The target is Response regulatory domain-containing protein.

Target sequence: MARILIVDDSPTETFRFREILTKHGYDVIEATNGADGVTMAQAELPDLVLMDVVMPGMNGFQATRQISKGKDTQHIPVVIVSTKDQATDRVWGKRQGACDYLTKPIDEQQLIDVIKELLS

Starting minibinder sequence: HLFRMDEAGLRNLLEKVRGEFAGVELDDLDLLIYDIEDGIAIVREVGEPVSFDFFYEAYERLLRKVRSQ

A model of the two together, with the target as the first chain:
Amino acid sequence: MARILIVDDSPTETFRFREILTKHGYDVIEATNGADGVTMAQAELPDLVLMDVVMPGMNGFQATRQISKGKDTQHIPVVIVSTKDQATDRVWGKRQGACDYLTKPIDEQQLIDVIKELLS
Amino acid sequence: HLFRMDEAGLRNLLEKVRGEFAGVELDDLDLLIYDIEDGIAIVREVGEPVSFDFFYEAYERLLRKVRSQ
């Protein structure tokens, strides 16, 4: 059973992602800010991270970089999920090591297809 | 809050940051400089400006940290 970490400071978004992921047989853990997301990725070693960008303190680009550079976490695919949809935002996410960049709002089937591809 | 920066804006910010925080030894400064330089590279690669908010927030955090020393 694959474990997915959601890092998002929005309770509404987190609830929706949790509902979708548990429906599709994934184990879900959550962090509400970037720093806690990095700590939880290191402690729990999830199979995939869903990372929001706009968060107070450490933003999702910074958190993605720390996960992708960490000796114990660099193998974990990070998918950025964000309302920011400019071409520069997508390039920025990729330069930090994100495997994919999904623009909110995210369709349920789109989310599951990306996760299945990355975990296959 | 939706202000965007082109290459010239980022280079001006880089000069401002390097001048204003000359001699400061904080990881926050190194990270800000890295992010500004990365932003310049991205603008050159894509041909479009980057979002300003992340640089402004990082700059404000750095300024507060320097002033609280």
């Amino acid at each position: 059973m694959a474990r997915i970490l959601i890092v998002d400071d929005s309770p509404t978004e987190t609830f929706r992602f949790r509902e979708i992921l548990t429906k599709h047989g994934y184990d879900v853990i959550e962090a509400t800010n970037g720093a806690d997301g990095v700590t939880m990725a290191q402690a729990e070693l999830p199979d995939l991270v869903l990372m929001d960008v706009v968060m107070p303190g450490m933003n999702g680009f910074q958190a993605t970089r720390q996960i992708s550079k960490g000796k114990d976490t660099q193998h974990i695919p990070v998918v950025i999920v964000s309302t920011k949809d400019q071409a520069t935002d997508r390039v920025w996410g990729k330069r930090q090591g994100a495997c994919d960049y999904l623009t909110k709002p995210i369709d349920e089937q789109q989310l599951i297809d990306v996760i299945k591809e990355l975990l296959s | 809050h939706l202000f965007r920066m082109d290459e010239a804006g980022l280079r001006n910010l880089l000069e401002k940051v390097r001048g204003e925080f000359a001699g400061v030894e904080l990881d926050d400064l190194d990270l800000l400089i890295y992010d500004i330089e990365d932003g310049i590279a991205i603008v050159r690669e894509v041909g479009e400006p980057v979002s300003f908010d992340f640089f402004y927030e990082a700059y404000e955090r750095l300024l507060r940290k320097v002033r609280s020393q």

All structures and outcomes here are computed predictions rather than measurements.

## Variant 1

The binder's Val46, in helix 2, rests against the target's Ala87, Thr88 and Val91. Which tag fits the predicted binding of V46L: better, worse or tie?

Worse, so the starting design remains the parent sequence. The variant cannot be placed reliably on the target; leucine may be too long for this spot.

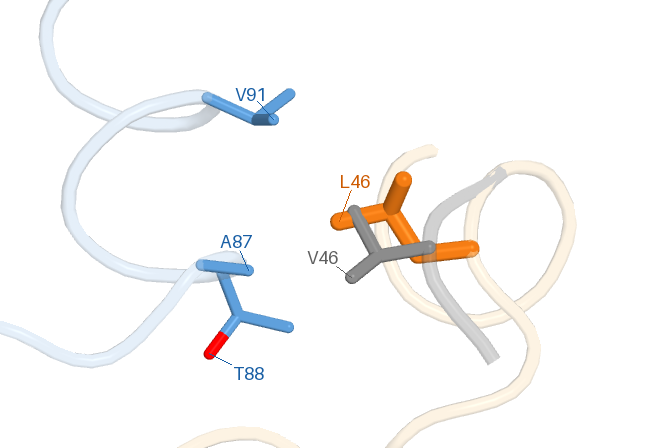
V46L, with the old side chain in gray, the new one in orange, and target residues Ala87, Thr88 and Val91 in blue. These views use one predicted model apiece and draw its polar contacts as dashes; the text follows the consensus of the predictions, so the two can differ.

## Variant 2

The binder's Leu31, in helix 2, has no consistent contact with the target. Does L31M give better predicted affinity than the parent sequence has?

Yes, and it is carried forward. Met31 grazes the target's Gln62, Arg65 and Gln66. Binder Asp35 gains a salt bridge to target Arg65, and binder Phe54 meets target Val54. Flexible methionine may let the helix settle more closely.

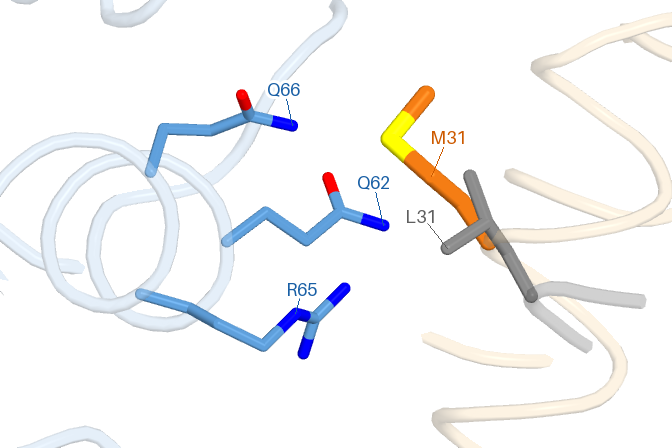
L31M beside target Gln62, Arg65 and Gln66.

## Variant 3

The binder's Ile42, in helix 2, lies against target Thr88, Val91, Trp92 and Arg95, while its loop residue Ser51 brushes target Lys84, Gln86 and Asp89. Could I42F+S51D cost the binder some grip?

No, the predicted grip tightens greatly, and both substitutions are kept. Phe42 retains those neighbors except Thr88, and Asp51 only skims Asp89. Binder Asp38 and Phe52 now reach target Trp92, although binder Val46 loses contacts. The aromatic ring or the added negative charge could be responsible.

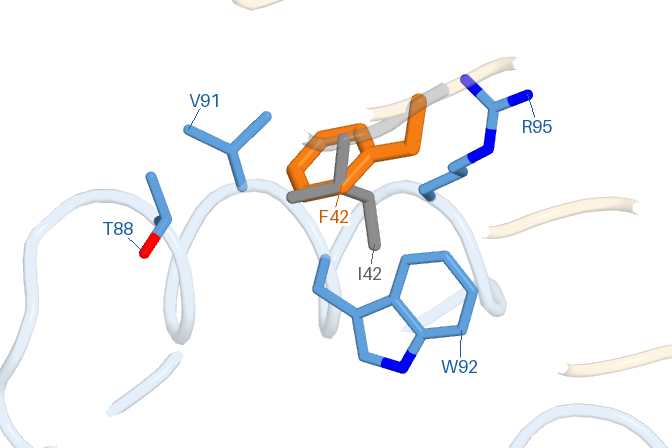
I42F among target Thr88, Val91, Trp92 and Arg95.

## Variant 4

In binder helix 3, Asp53 forms a salt bridge with target Lys84, and Phe54 sits against target Phe61, Lys84 and Trp92. Binder Met31 touches target Met58 and Gln62, while binder loop residue Glu48 has no regular partner. Is M31K+E48G+D53E+F54T predicted to bind worse than the parent sequence?

Yes, far worse, and it is discarded. No dependable binding arrangement emerges. Threonine may cover the aromatic patch poorly, and lysine may repel target Arg65, but the four effects cannot be separated.

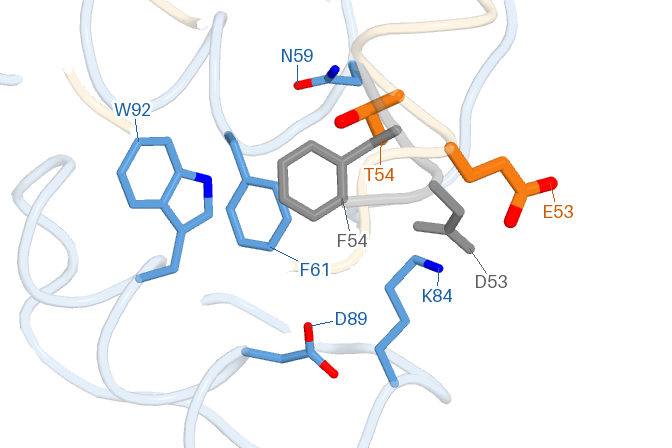
F54T and D53E near target Phe61, Lys84 and Trp92.

## Variant 5

Binder Phe54 still contacts target Phe61, Lys84 and Trp92. Should the predicted binding of F54L be tagged better, worse or a tie?

Better, and Leu54 joins the parent sequence. It touches target Asn59, Phe61 and Lys84. The site appears to welcome a nonpolar side chain without needing a ring.

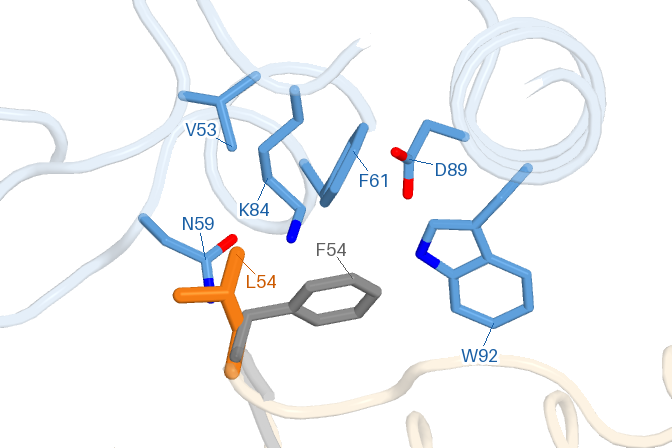
F54L near target Asn59, Phe61, Lys84 and Trp92.

## Variant 6

In binder helix 2, Asp38 leans on target Trp92, pairs with Arg95 and hydrogen-bonds to Gln96. Along that helix, Met31 meets target Met58 and Gln62, Gly39 grazes target Trp92, and Ile33 has no lasting contact. Does M31D+I33K+D38Q+G39A improve predicted affinity?

No, it is far poorer, and the parent sequence stays. The complex has no trustworthy geometry. Neutralizing Asp38 or crowding Trp92 with alanine could hurt, but no single substitution can be blamed.

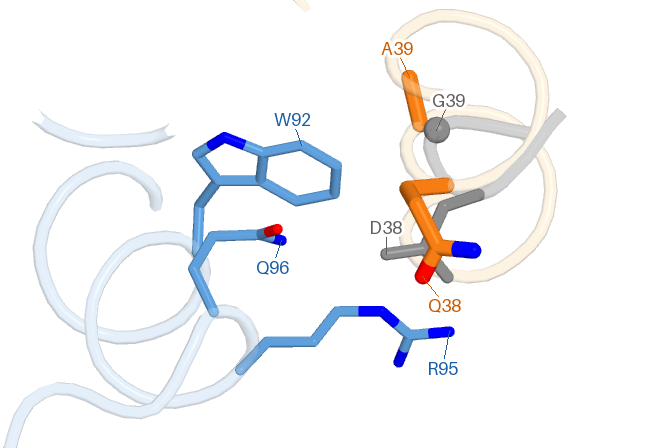
D38Q and G39A, overlaid on the parent's pose, beside target Trp92, Arg95 and Gln96.

## Variant 7

Binder Phe42 covers target Val91, Trp92 and Arg95, and Phe55 in binder helix 3 also touches Trp92. Could F42I+F55Y weaken the binder's grip?

Yes, the predicted grip loosens sharply, and the pair is set aside. Ile42 regains target Thr88 and Tyr55 adds target Gln62. However, binder Met31, Tyr34 and Asp38 lose their respective contacts with target Met58, Lys69 and Trp92, which may outweigh the gains.

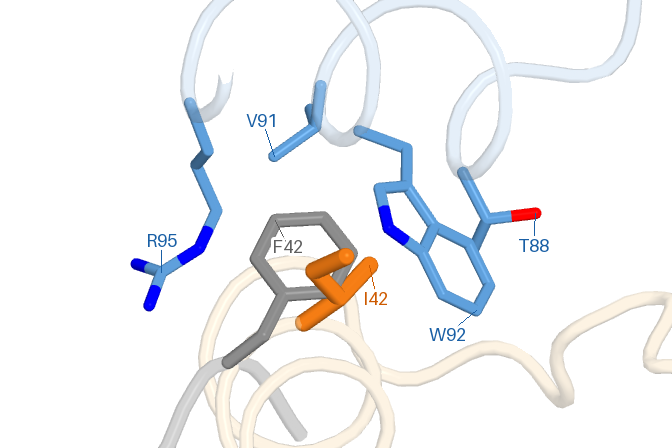
F42I beside target Thr88, Val91, Trp92 and Arg95.

## Variant 8

Here only binder Phe42 changes, at its site against target Val91, Trp92 and Arg95. Is F42I alone expected to bind worse than the parent sequence?

Yes, far worse, so it is not adopted. Ile42 again reaches target Thr88, and the same three contacts vanish without F55Y. In this sequence, the larger ring seems to position helix 2 more favorably.

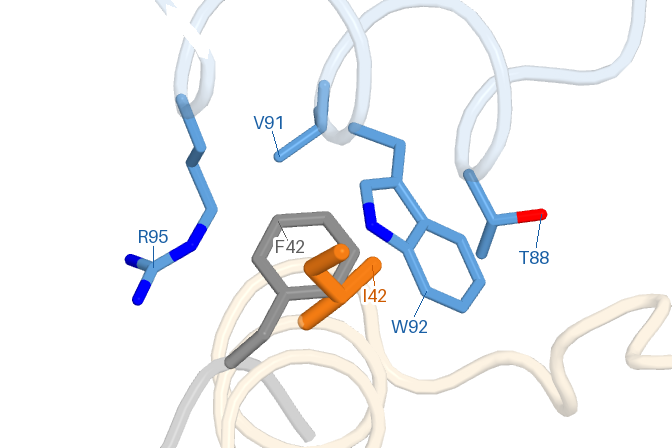
F42I with target Thr88, Val91, Trp92 and Arg95.

## Variant 9

In binder helix 2, Asp28 has no stable contact, Met31 touches target Met58 and Gln62, and Phe42 covers target Val91, Trp92 and Arg95. Binder Phe55 also meets Trp92. Which tag suits the predicted binding of D28E+M31D+F42I+F55Y: better, worse or tie?

Better, and all four enter the parent sequence. Asp31 forms a salt bridge with target Arg65, Ile42 adds target Thr88, Tyr55 stays on Trp92, and Glu28 finds no partner.

Only D28E+M31D separates this from variant 7, so that pair accounts for the reversal, probably through the salt bridge. A substitution's value can depend on its companions: M31D also appears in the unsuccessful variant 6.

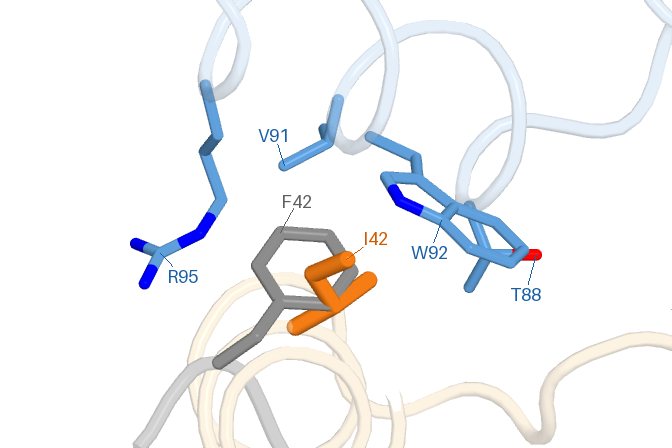
F42I against target Thr88, Val91, Trp92 and Arg95.

## Variant 10

Binder Val46 once more nestles against target Ala87, Thr88 and Val91. Does V46N bring better predicted affinity?

No, much poorer, and valine stays. Asn46 only brushes Val91, and binder Pro49 loses its backbone hydrogen bond to Thr88. Together with V46L, this suggests that the largely nonpolar patch prefers a side chain both compact and hydrophobic.

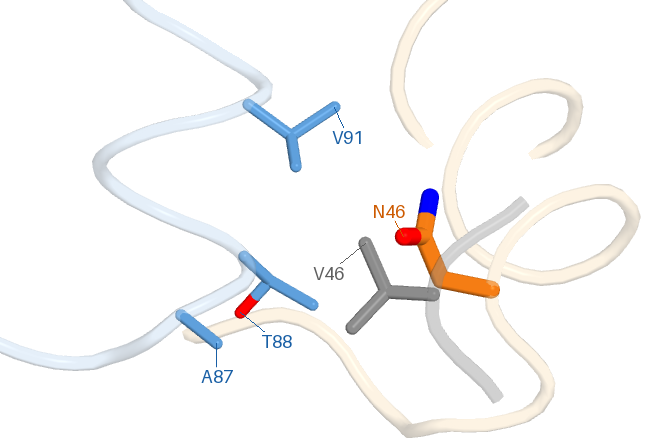
V46N beside target Ala87, Thr88 and Val91.

## Variant 11

Asp35 in binder helix 2 hydrogen-bonds to target Gln62, pairs with Arg65 and touches Trp92. Binder Asp51 now forms a salt bridge with target Lys84, close to the similarly charged Asp89. Could D35T+D51N cost some grip?

Yes, the modelled grip is far looser, and both aspartates stay. Thr35 keeps only Trp92, while Asn51 skims Lys84 and Trp92. Losing two salt bridges probably outweighs any relief of repulsion, though each substitution's share is unknown.

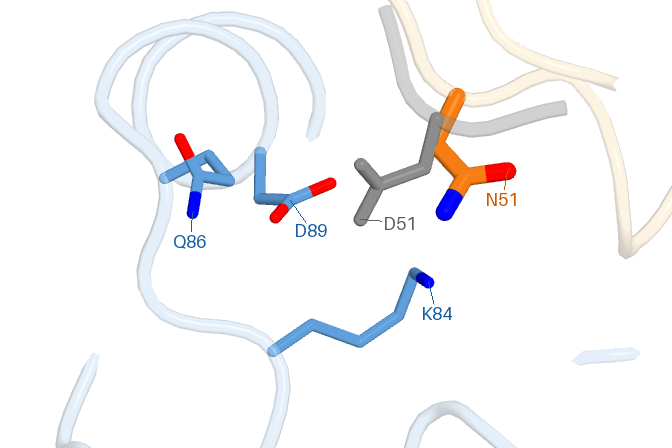
D51N near target Lys84, Gln86 and Asp89.

## Variant 12

Binder Asp53 supplies another salt bridge to target Lys84. Is D53E predicted to be worse at binding than the parent sequence?

Yes, far worse, and it is dropped. Glu53 makes no persistent contact, and the bridge from binder Asp31 to target Arg65 also disappears. The charge is unchanged, so the extra methylene probably misplaces the carboxylate.

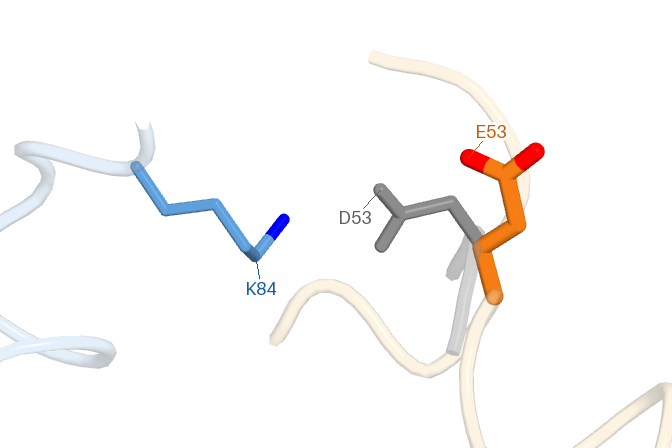
D53E beside target Lys84.

## Variant 13

Tyr34 in binder helix 2 lies along target Arg65. Is the predicted binding of Y34R better, worse or tied?

Much worse, so tyrosine remains. Arg34 still touches Arg65, bringing two positive charges together, and binder Asp31 and Asp35 both lose their bridges to it. Repulsion likely upsets this charged cluster.

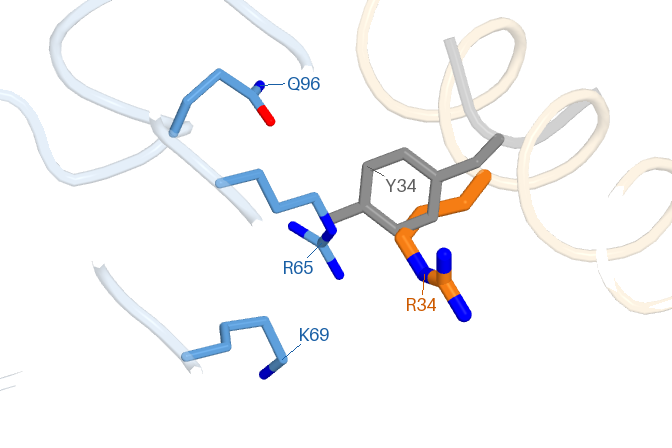
Y34R near target Arg65, Lys69 and Gln96.

## Variant 14

Glu45 in binder helix 2 forms a salt bridge with target Arg95. Does E45S raise the expected affinity?

No, it falls steeply, and glutamate is retained. Ser45 has no regular partner, and the backbone hydrogen bond from binder Pro49 to target Thr88 is lost. Serine presumably lacks both the reach and the charge to hold this end of the helix.

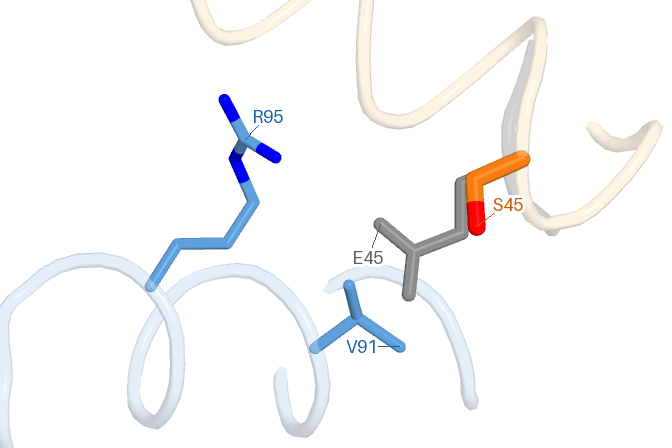
E45S near target Val91 and Arg95.

## Variant 15

Binder Ile42 contacts target Thr88, Val91, Trp92 and Arg95, and binder Glu48 grazes target Ala87 and Thr88. In binder helix 3, Asp53 pairs with target Lys84 and Arg61 rests on target Gly57. Could I42L+E48R+D53P+R61K loosen the grip?

Yes, the predicted loss is large, and none is kept. The binder's placement becomes uncertain. Proline removes a salt-bridging charge and leucine reshapes a central contact, but either explanation is tentative with four simultaneous substitutions.

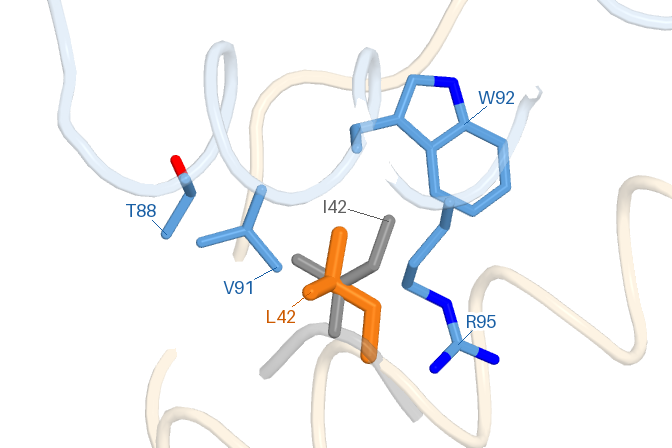
I42L among target Thr88, Val91, Trp92 and Arg95.

## Variant 16

Binder Tyr34 leans on target Arg65, and binder Glu48 lightly touches target Ala87 and Thr88. Is Y34W+E48L computed to bind worse than the parent sequence?

Yes, far worse, and it is left behind. Both new residues keep the old partners, but binder Asp35 and Leu54 lose target Trp92, and binder Val46 loses Ala87. The local contacts explain little; bulkier tryptophan might shift the binder.

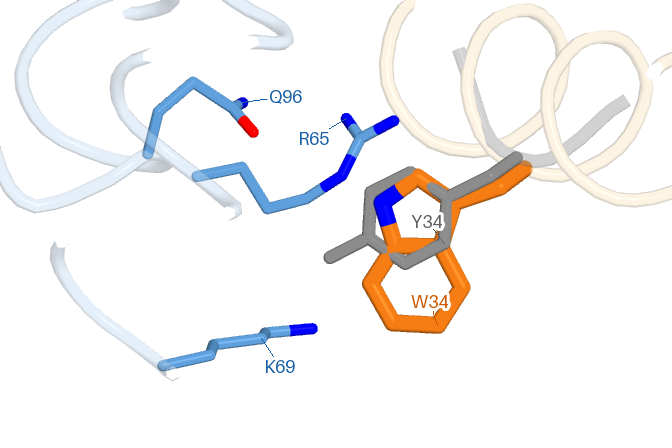
Y34W near target Arg65, Lys69 and Gln96.

## Variant 17

Binder Leu54 now fits among target Asn59, Phe61, Lys84 and Trp92. How should the predicted binding of L54I be tagged: better, worse or tie?

Worse by a wide margin, so leucine stays. Ile54 keeps only Lys84 and Trp92. Isoleucine has the same mass but branches closer to the backbone, which probably prevents it from filling the site.

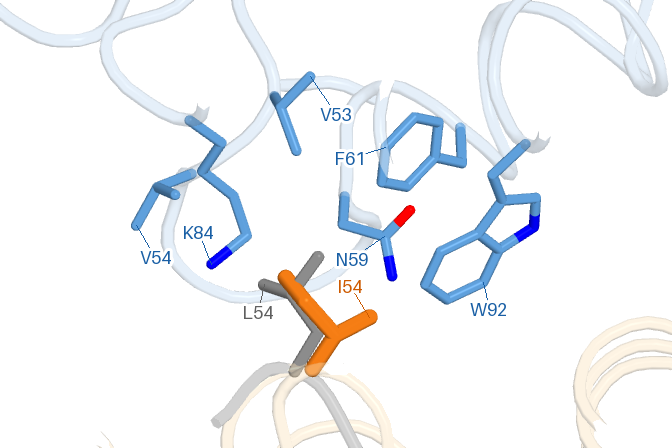
L54I near target Asn59, Phe61, Lys84 and Trp92.

## Variant 18

The binder's loop residue Pro49 hydrogen-bonds through its backbone to target Thr88. Does P49N give better predicted affinity?

No, poorer, and proline is kept. Asn49 merely brushes Thr88, and binder Val46 loses target Ala87. Proline's rigidity may hold the loop in the shape that the hydrogen bond requires.

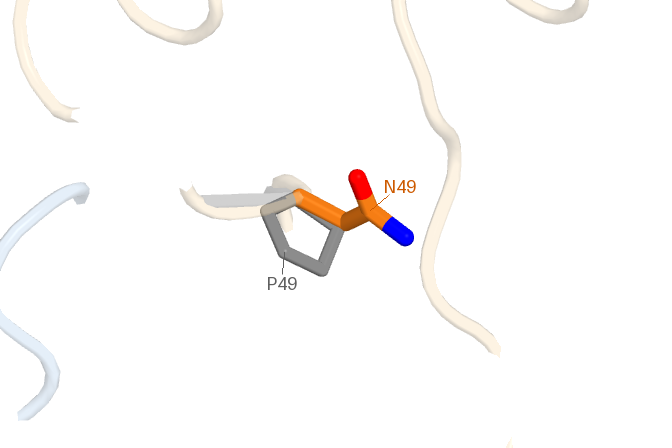
P49N, with no target residue near enough to be drawn.

## Variant 19

The binder's loop residue Arg4 skims target Gln86 and Thr88. Binder Asp38 forms a salt bridge with target Arg95 and a hydrogen bond with Gln96. Could R4L+D38Y cost the binder some grip?

Yes, the predicted grip weakens greatly, and the parent sequence stands. Leu4 only grazes Gln86. Tyr38 lies against target Trp92, Arg95 and Gln96 and hydrogen-bonds to the Arg95 backbone, but the salt bridge is gone, as is the one from binder Asp31 to target Arg65. Added packing may not replace charge pairing, although R4L could contribute.

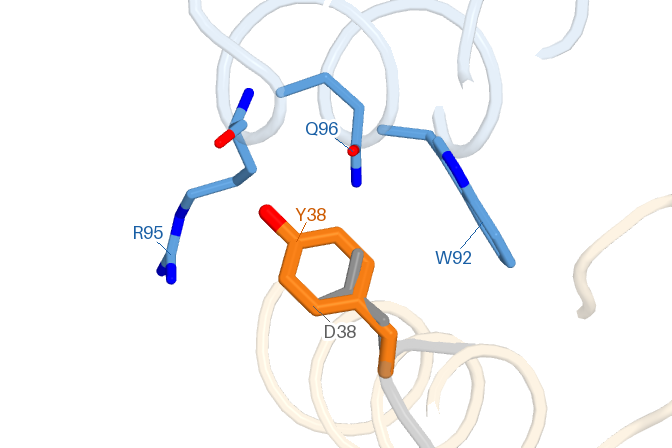
D38Y beside target Trp92, Arg95 and Gln96.

## What the predictions favor

The best design is variant 9, predicted to bind far better than the start. Its net substitutions are D28E+L31D+S51D+F54L+F55Y.

Final sequence: HLFRMDEAGLRNLLEKVRGEFAGVELDELDDLIYDIEDGIAIVREVGEPVDFDLYYEAYERLLRKVRSQ

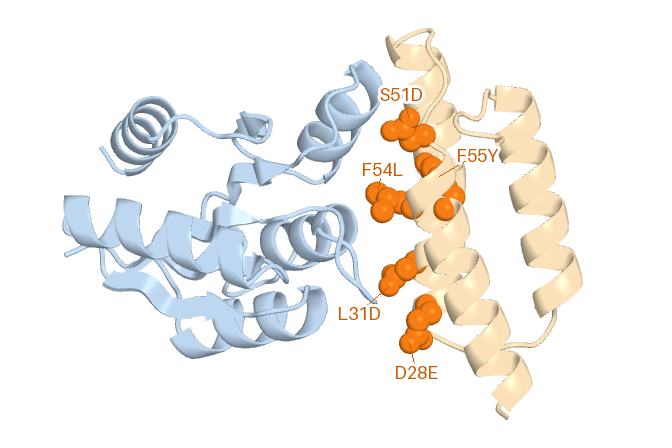
The whole final complex, with the target in pale blue, the binder in pale orange, and side chains that differ from the start as orange spheres.

The predictions favor acidic binder residues facing the target's positive charges: Asp31 and Asp35 for Arg65, Asp38 and Glu45 for Arg95, and Asp51 and Asp53 for Lys84. Reach appears to matter too, since position 53 prefers aspartate to glutamate.

Between these charges, they favor closely fitted hydrophobic groups. Binder Ile42, Leu54 and Tyr55 surround target Trp92, with Leu54 also reaching target Phe61. Position 42 depends on context, with phenylalanine preferred before Glu28 and Asp31 arrive. Compact binder Val46 suits target Ala87, Thr88 and Val91, binder Pro49 supplies a backbone hydrogen bond, and binder Tyr34 offers a neutral ring to target Arg65.

The predictions argue against neutralizing the salt-bridging acids, placing positive charge beside target Arg65, putting a longer or polar residue at binder position 46, branching near the backbone at 54, and making the loop more flexible at 49.